The site on phosphoribosylglycinamide formyltransferase from Termititenax mixes greasy side chains with charged loops and exposed backbone. A 71-residue minibinder has to cover the hydrophobic surface without burying polar groups that lack a partner. Every structure and every effect on binding described here is predicted by computation, not measured.

Target: MLNLAVLISGRGSNLQALQKNIESGILQGKAQIAVVLANKATAAGLTFAREHGLQTMVCPAEKDVLAGLAKQQIDLICLAGYMRLLSADFVNQYKGKLINIHPTLLPKYPGLHVHEKVLAAGEKESGCTVHYVDTGADTGQIIAQRKVPVLPDDTPETLAARVLEQEHVLYSQVILQIANAVSVL

Starting binder: QSARDENGEVDYERLFRVMEELAKQPPIGQVIMNILMSRLSPEEKEGFKEFILKHYGEEAYQKFMDALNSR

Predicted starting complex, target first:
């Protein structure tokens, strides 16, 4: 059983997709969310987490995140819409265990407002990327990607929805691959 | 197939073969290798490293350590 910590700042749609795959999808018996850590109490993903019986913590400062992670055995730290920068010391402490999902085909279009940028550039494809977190924004080694077409009449909203569907698939697929491999111990 | 026997003891040979295959699959292999190492006690980590050195030599040990620390 792979023990996950999930870090959020808002609604956490990827948190919700992960938990649904644990309850009734490809992650059944493979992973569990041991704790959900949010930088603010108003993050709507905390309400979802509590409704699903998940342990939650409000962590306004990085020291609170460290305390939350230390309370239990955590195999993998999954960022799911976490909008706070993590210090170099934090990133180095959790080197190799800290992953994120980003809604572009990295290294293209790191940062924010990415669907608008993809459309403005005339790209024919977009997608999402699961990657290691390093000290830069969206600059860590790429673990996996999924592509989607950009359609002629896409808006940022229709493209975002198409990408999001693949985010929900990809993040769970990566976690499943890790869970299957670590079952040797 | 588990790398722990029915007594909970780590089969270092089995674990090393798993680690060798993972090292061929960057970068996800390194994520998995680091998780596996974190599931070993400090005593088991030292025993595993000593096993690699003793049975496979310093070149294999260094290659394993390099793969483990790669990103």

The binder's second helix lies across the target's helical Ile178, Ala181 and Val182, while its N-terminal loop runs beside the target's Val184 and Leu185. Each candidate mutates the working design, the best so far, and is compared with it.

## Candidate 1

A3L, N34E and I35M together rank worse. In the binder's second helix, Met35 reaches further than isoleucine, adding target Leu76 and Ile178, while Glu34 only grazes target Lys97. Leu3 adds packing on the target's tail, but binder Ser2 loses its hydrogen bond there, and binder Pro27 leaves target Ile143. The longer side chains may shift the fit.

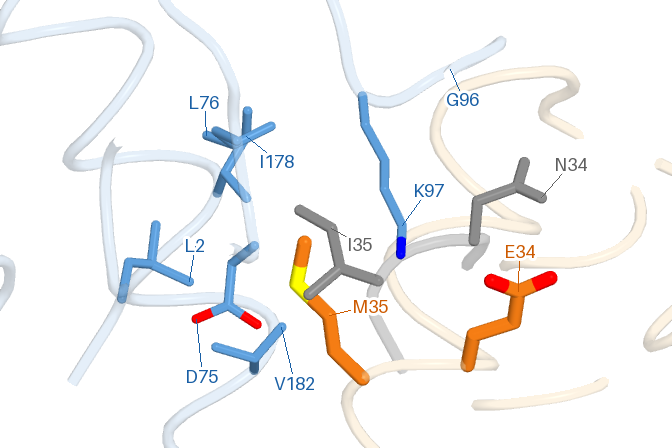
I35M and N34E near target Asp75, Leu76, Lys97 and Val182, with old side chains gray, new ones orange and target residues blue. Dashes in these pictures mark polar contacts in a single prediction; a bond that most other predictions lack is treated as absent in the text.

## Candidate 2

With S2D, I32R and R71M, the modelled interaction gets much weaker, and no reliable pose emerges. Binder Ile32 rests on target Ile178 and Ala181, a nonpolar patch that probably cannot accommodate arginine's charge, although the terminal mutations may contribute.

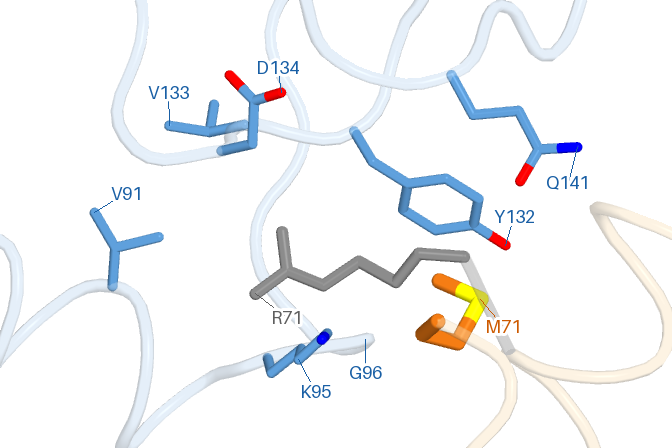
R71M with target Lys95, Tyr132 and Gln141.

## Candidate 3

P27T, Q30Y and I32L rank far worse, leaving the binder's placement uncertain. Its Pro27, just before the second helix, normally sits against target Tyr132 and residues 141 to 143. Threonine may loosen that loop, and leucine branches differently from isoleucine, but their effects cannot be separated.

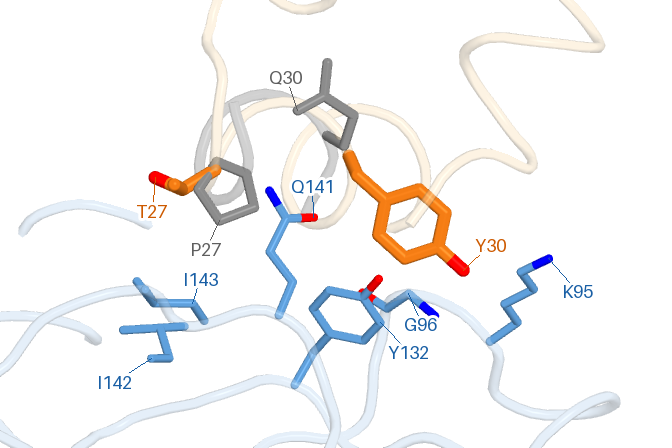
P27T and Q30Y near target Tyr132, Gln141 and Ile143.

## Candidate 4

For V18W, R39M and R71E, the predicted effect is positive. In the binder's first helix, Trp18 keeps valine's contact with target Val184 and adds packing and a hydrogen bond at Ala181's backbone. Met39 gives up arginine's salt bridge to target Asp75 and its hydrogen bonds, keeping contact with Val182. Position 71 leaves the interface, removing a positive charge from beside target Lys95. Any of these might help, and all three enter the working design.

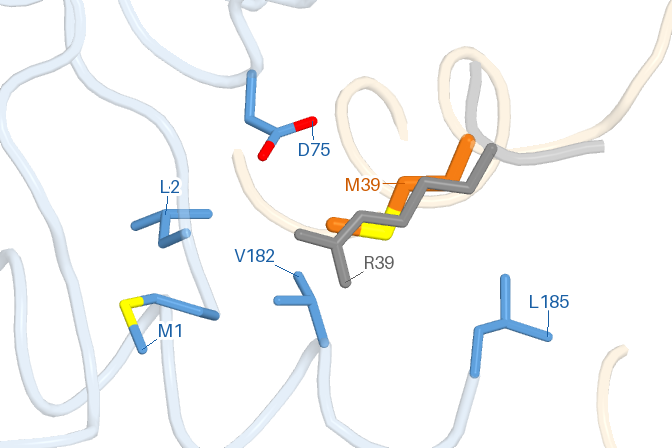
R39M with target Met1, Asp75, Val182 and Leu185.

## Candidate 5

A3F, V10W and S70E are expected to hurt greatly, and the complex cannot be modelled with confidence. Binder Ala3 and Val10, both in a loop, lie against target Val184 and Leu185. Two large rings may crowd that tail.

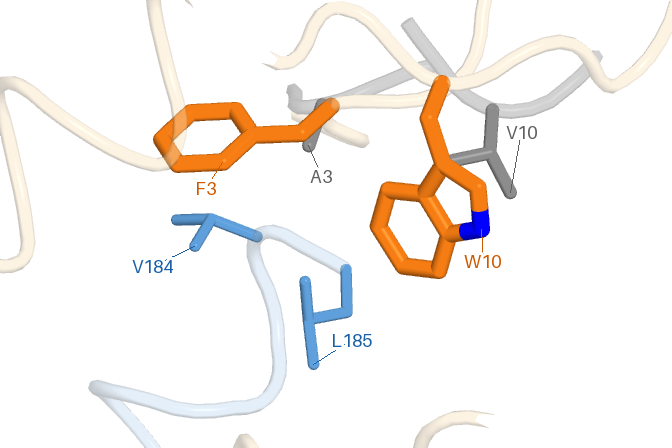
A3F and V10W beside target Val184 and Leu185.

## Candidate 6

The candidate carrying S38G, N69L and E71K ranks better. Gly38 gives up most of serine's contact with target Lys97, Leu69 drops a backbone hydrogen bond to target Lys95, and Lys71 makes no lasting contact. Binder Ile35 gains packing on target Leu2, but the contacts hardly explain the improvement. All three mutations are kept.

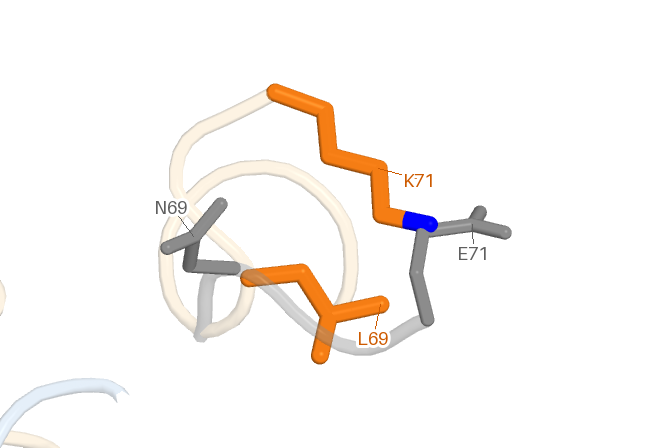
E71K and N69L, with the old binder laid onto the new pose and no target residue near enough to draw.

## Candidate 7

W18V, I32F and I35F give a binder predicted to bind far more weakly, with no dependable pose. Valine cannot make tryptophan's hydrogen bond to target Ala181, and two phenylalanines may be too bulky between the binder's second helix and target Ile178 and Val182.

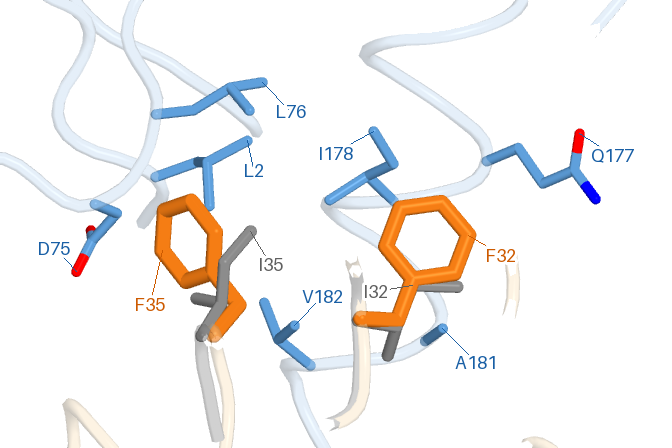
I35F and I32F laid onto the earlier design's pose, near target Leu76, Ile178, Ala181 and Val182.

## Candidate 8

The predicted effect of S2V, I32F and I35N is strongly negative, and the docking is unresolved. Phe32 recurs, now with a polar amide where binder Ile35 meets target Leu2, Leu76 and Val182. Crowding and the cost of burying that amide are both plausible.

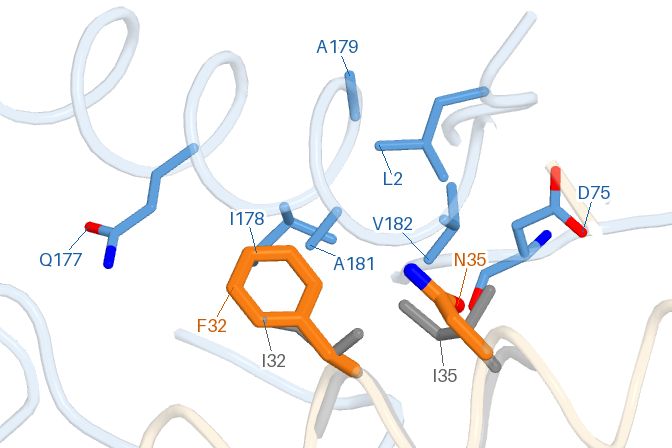
I35N and I32F laid onto the earlier design's pose, near target Leu2, Asp75, Ile178 and Val182.

## Candidate 9

N34Y, L40I and L69Y weaken the modelled interaction. Tyr34 extends asparagine's reach from target Gly96 to Lys95, Tyr69 forms a backbone hydrogen bond with that lysine, and Ile40 retains target Leu185. Meanwhile binder Val10 leaves target Leu185 and binder Ile35 leaves target Leu76, so polar loop contacts may be a poor trade for hydrophobic packing.

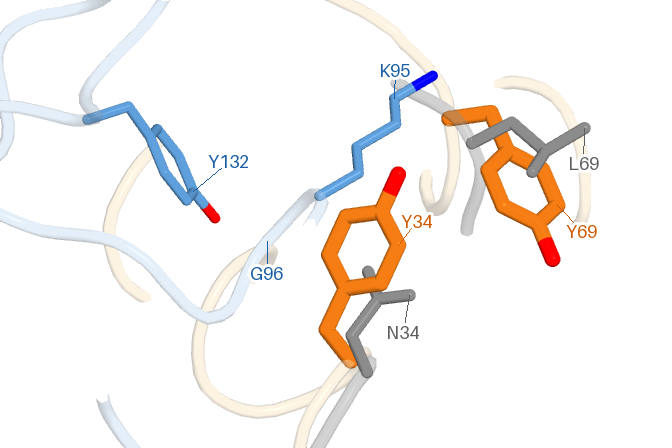
N34Y and L69Y with target Lys95, Gly96 and Tyr132.

## Candidate 10

Q1M, L36R and L69I rank much worse, without a trustworthy pose. Binder positions 1 and 69 are peripheral, so suspicion falls on Arg36, which puts a charge where leucine nestles against target Val182 and Leu185.

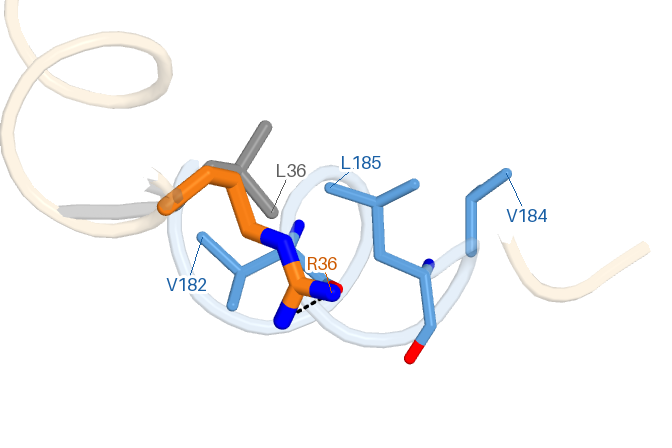
L36R against target Val182, Val184 and Leu185.

## Candidate 11

W18F with P27E is expected to hurt. Phe18 still covers target Ala181 and Val184 but lacks the indole NH that can bond to backbone. Glu27 loses proline's packing on target Gln141, though it and binder Val31 gain backbone hydrogen bonds to target Tyr132. The missing indole or the new charge may outweigh those gains.

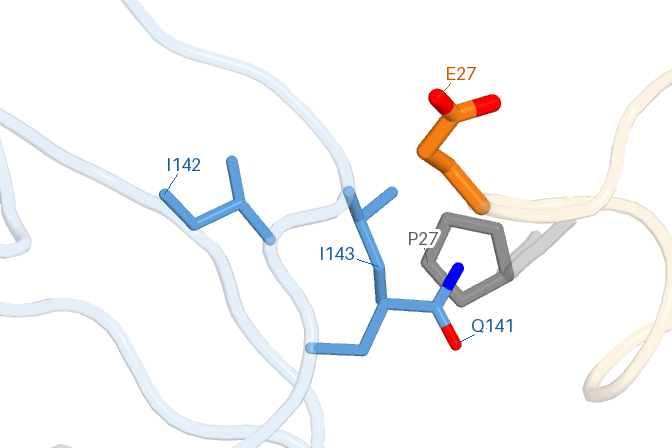
P27E beside target Gln141, Ile142 and Ile143.

## Candidate 12

R4Q, P27G and I32L make the modelled interaction far weaker, and no convincing complex forms. Binder Arg4's hydrogen bond to target Leu185 is at risk, and glycine offers target Ile143 no side chain. Leu32 appears again, hinting that hydrophobicity alone is insufficient there.

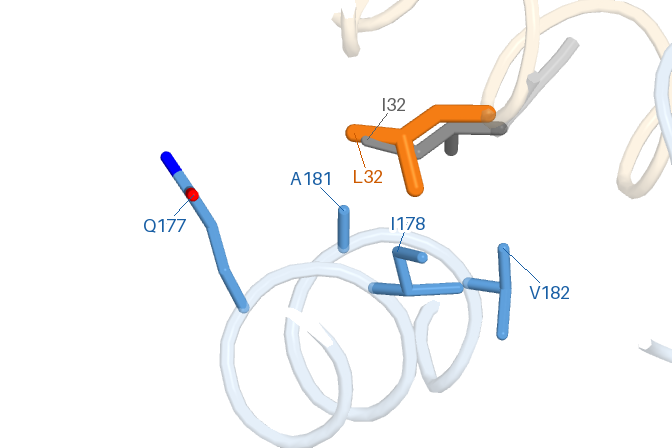
I32L with target Gln177, Ile178, Ala181 and Val182.

## Candidate 13

For A3I, P27T and I28Y, the predicted effect is heavily negative and the pose is in doubt. Binder Ile28 starts the second helix, tucked against target Ile143, Gln177 and Ile178, where tyrosine may not fit. Thr27 and a larger residue 3 are also suspects.

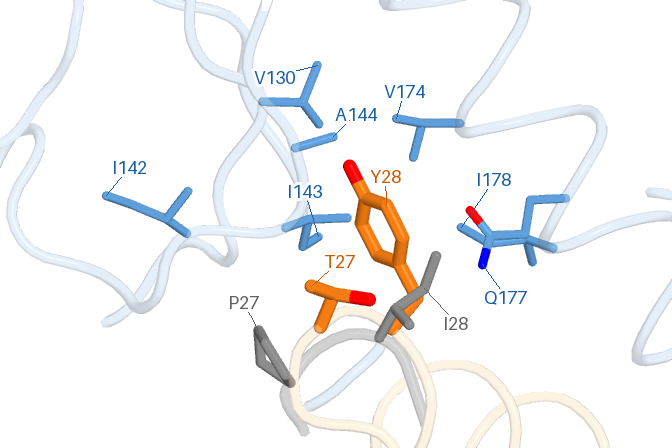
I28Y and P27T laid onto the earlier design's pose, near target Ile143, Val174, Gln177 and Ile178.

## Candidate 14

With P27N and I35V, the binder is predicted to bind more tightly. Asn27 keeps target Ile143 and trades proline's other packing for a backbone hydrogen bond to Tyr132. The shorter Val35 leaves target Leu2 and Leu76, retains Asp75 and Val182, and picks up Lys97. Binder Gln30 and Val31 gain contacts with target Tyr132 and Ile178, suggesting a better-seated helix, though candidate 11 gained some of the same contacts. Both mutations join the working design.

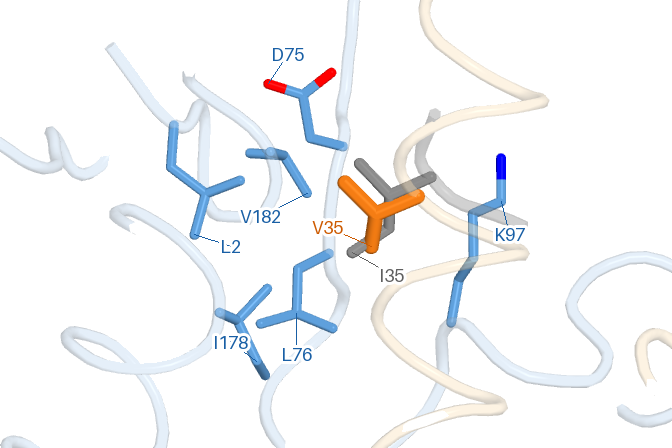
I35V among target Leu2, Asp75, Leu76, Lys97 and Val182.

## Candidate 15

Q30I, V35F and L69Q rank far worse. Phe35 reaches target Leu2 and Ile178, but Ile30 abandons target Tyr132 and Gln69 leaves target Lys95. Binder Trp18 and Asn27 also lose their hydrogen bonds, as might happen if the ring props the helix away.

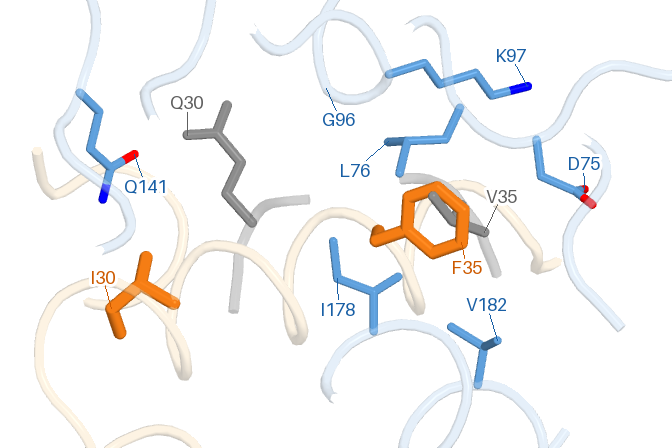
V35F and Q30I near target Asp75, Gln141, Ile178 and Val182.

## Candidate 16

G29N, N34H and L69M are expected to hurt considerably. His34 exchanges target Lys97 for packing and a hydrogen bond at Lys95, which Met69 also touches, while Asn29 makes no stable contact. Binder Gln30 slips off target Tyr132 and binder Val31 off target Gly96. These modest changes do not explain so large a drop.

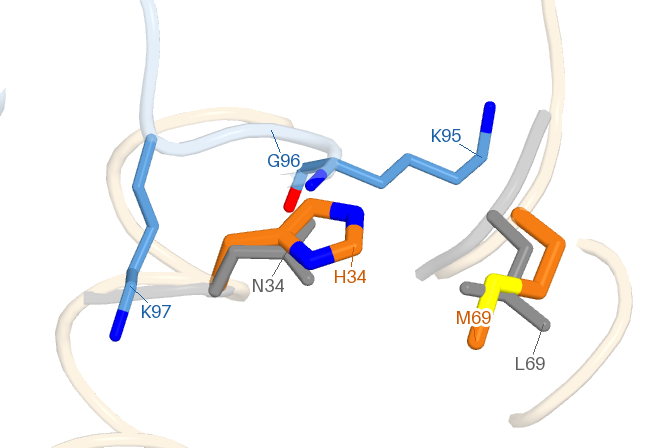
N34H and L69M beside target Lys95, Gly96 and Lys97.

## Candidate 17

After A3V, L36V and G38L, the modelled interaction is much weaker, with no settled pose. Val36 may be too short to replace leucine against target Val182 and Leu185, while Val3 and Leu38 add bulk near target Val184 and Lys97.

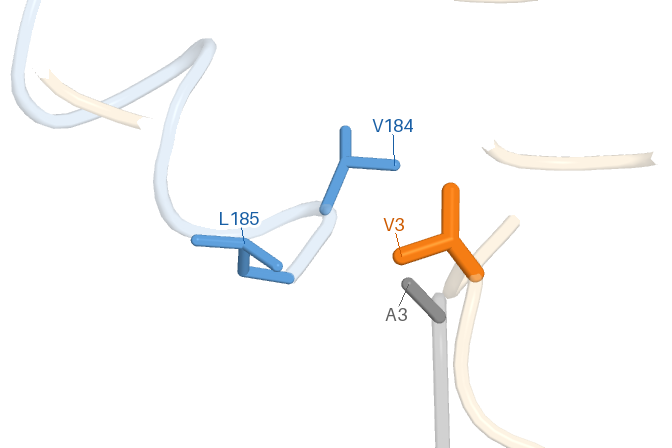
A3V beside target Val184 and Leu185.

## Candidate 18

V31I, L40H and L69V have a large negative predicted effect. Ile31 keeps target Tyr132 and Ile178 and swaps Gly96 for Leu76, while Val69 only brushes target Lys95. His40 loses leucine's contact with target Leu185, and binder Ser2 and Ala3 lose their hydrogen bonds to target Val184. Releasing the target's tail is a likely cause.

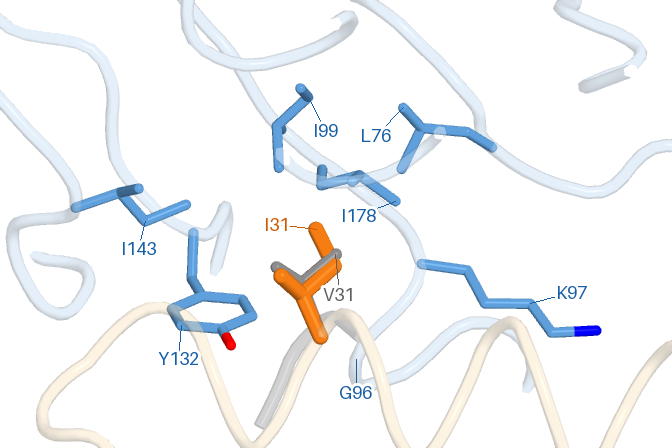
V31I among target Leu76, Gly96, Tyr132 and Ile178.

## What the target asks of a binder

Candidate 14 is the best design overall. It carries V18W, P27N, I35V, S38G, R39M, N69L and R71K, ranks far better than the start, and has a confidently predicted interface.

Final binder: QSARDENGEVDYERLFRWMEELAKQPNIGQVIMNVLMGMLSPEEKEGFKEFILKHYGEEAYQKFMDALLSK

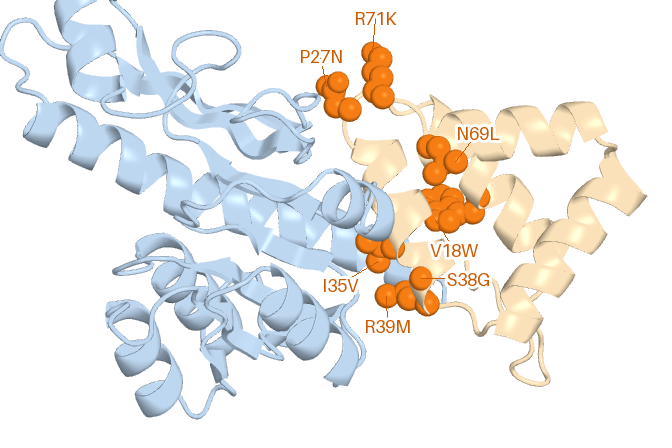
The whole final complex, with the target pale blue, the binder pale orange and side chains that differ from the start as orange spheres.

The predictions favor a closely fitted aliphatic face on the binder's second helix: Ile28, Val31, Ile32, Val35 and Leu36, covering target Ile143, Ile178, Ala181 and Val182. Every candidate that alters binder position 28, 32 or 36 loses its pose. At 35, compact valine appears in an improvement, whereas methionine, phenylalanine and asparagine appear only in setbacks.

Around that core, the predictions favor holding the target's Val184 and Leu185 with hydrogen bonds from binder residues 2 to 4, a small Ala3, and nonpolar Met39 and Leu40. Binder Trp18 supplies both a broad ring and a hydrogen-bond donor for target Ala181, while neutral Asn27 and Gln30 meet target Tyr132.

They disfavor charges or aromatic rings in the helical core, larger residues at binder position 3, and extra contacts with target Lys95 that cost packing elsewhere. Because the mutations always come in groups, each single-position preference remains an inference.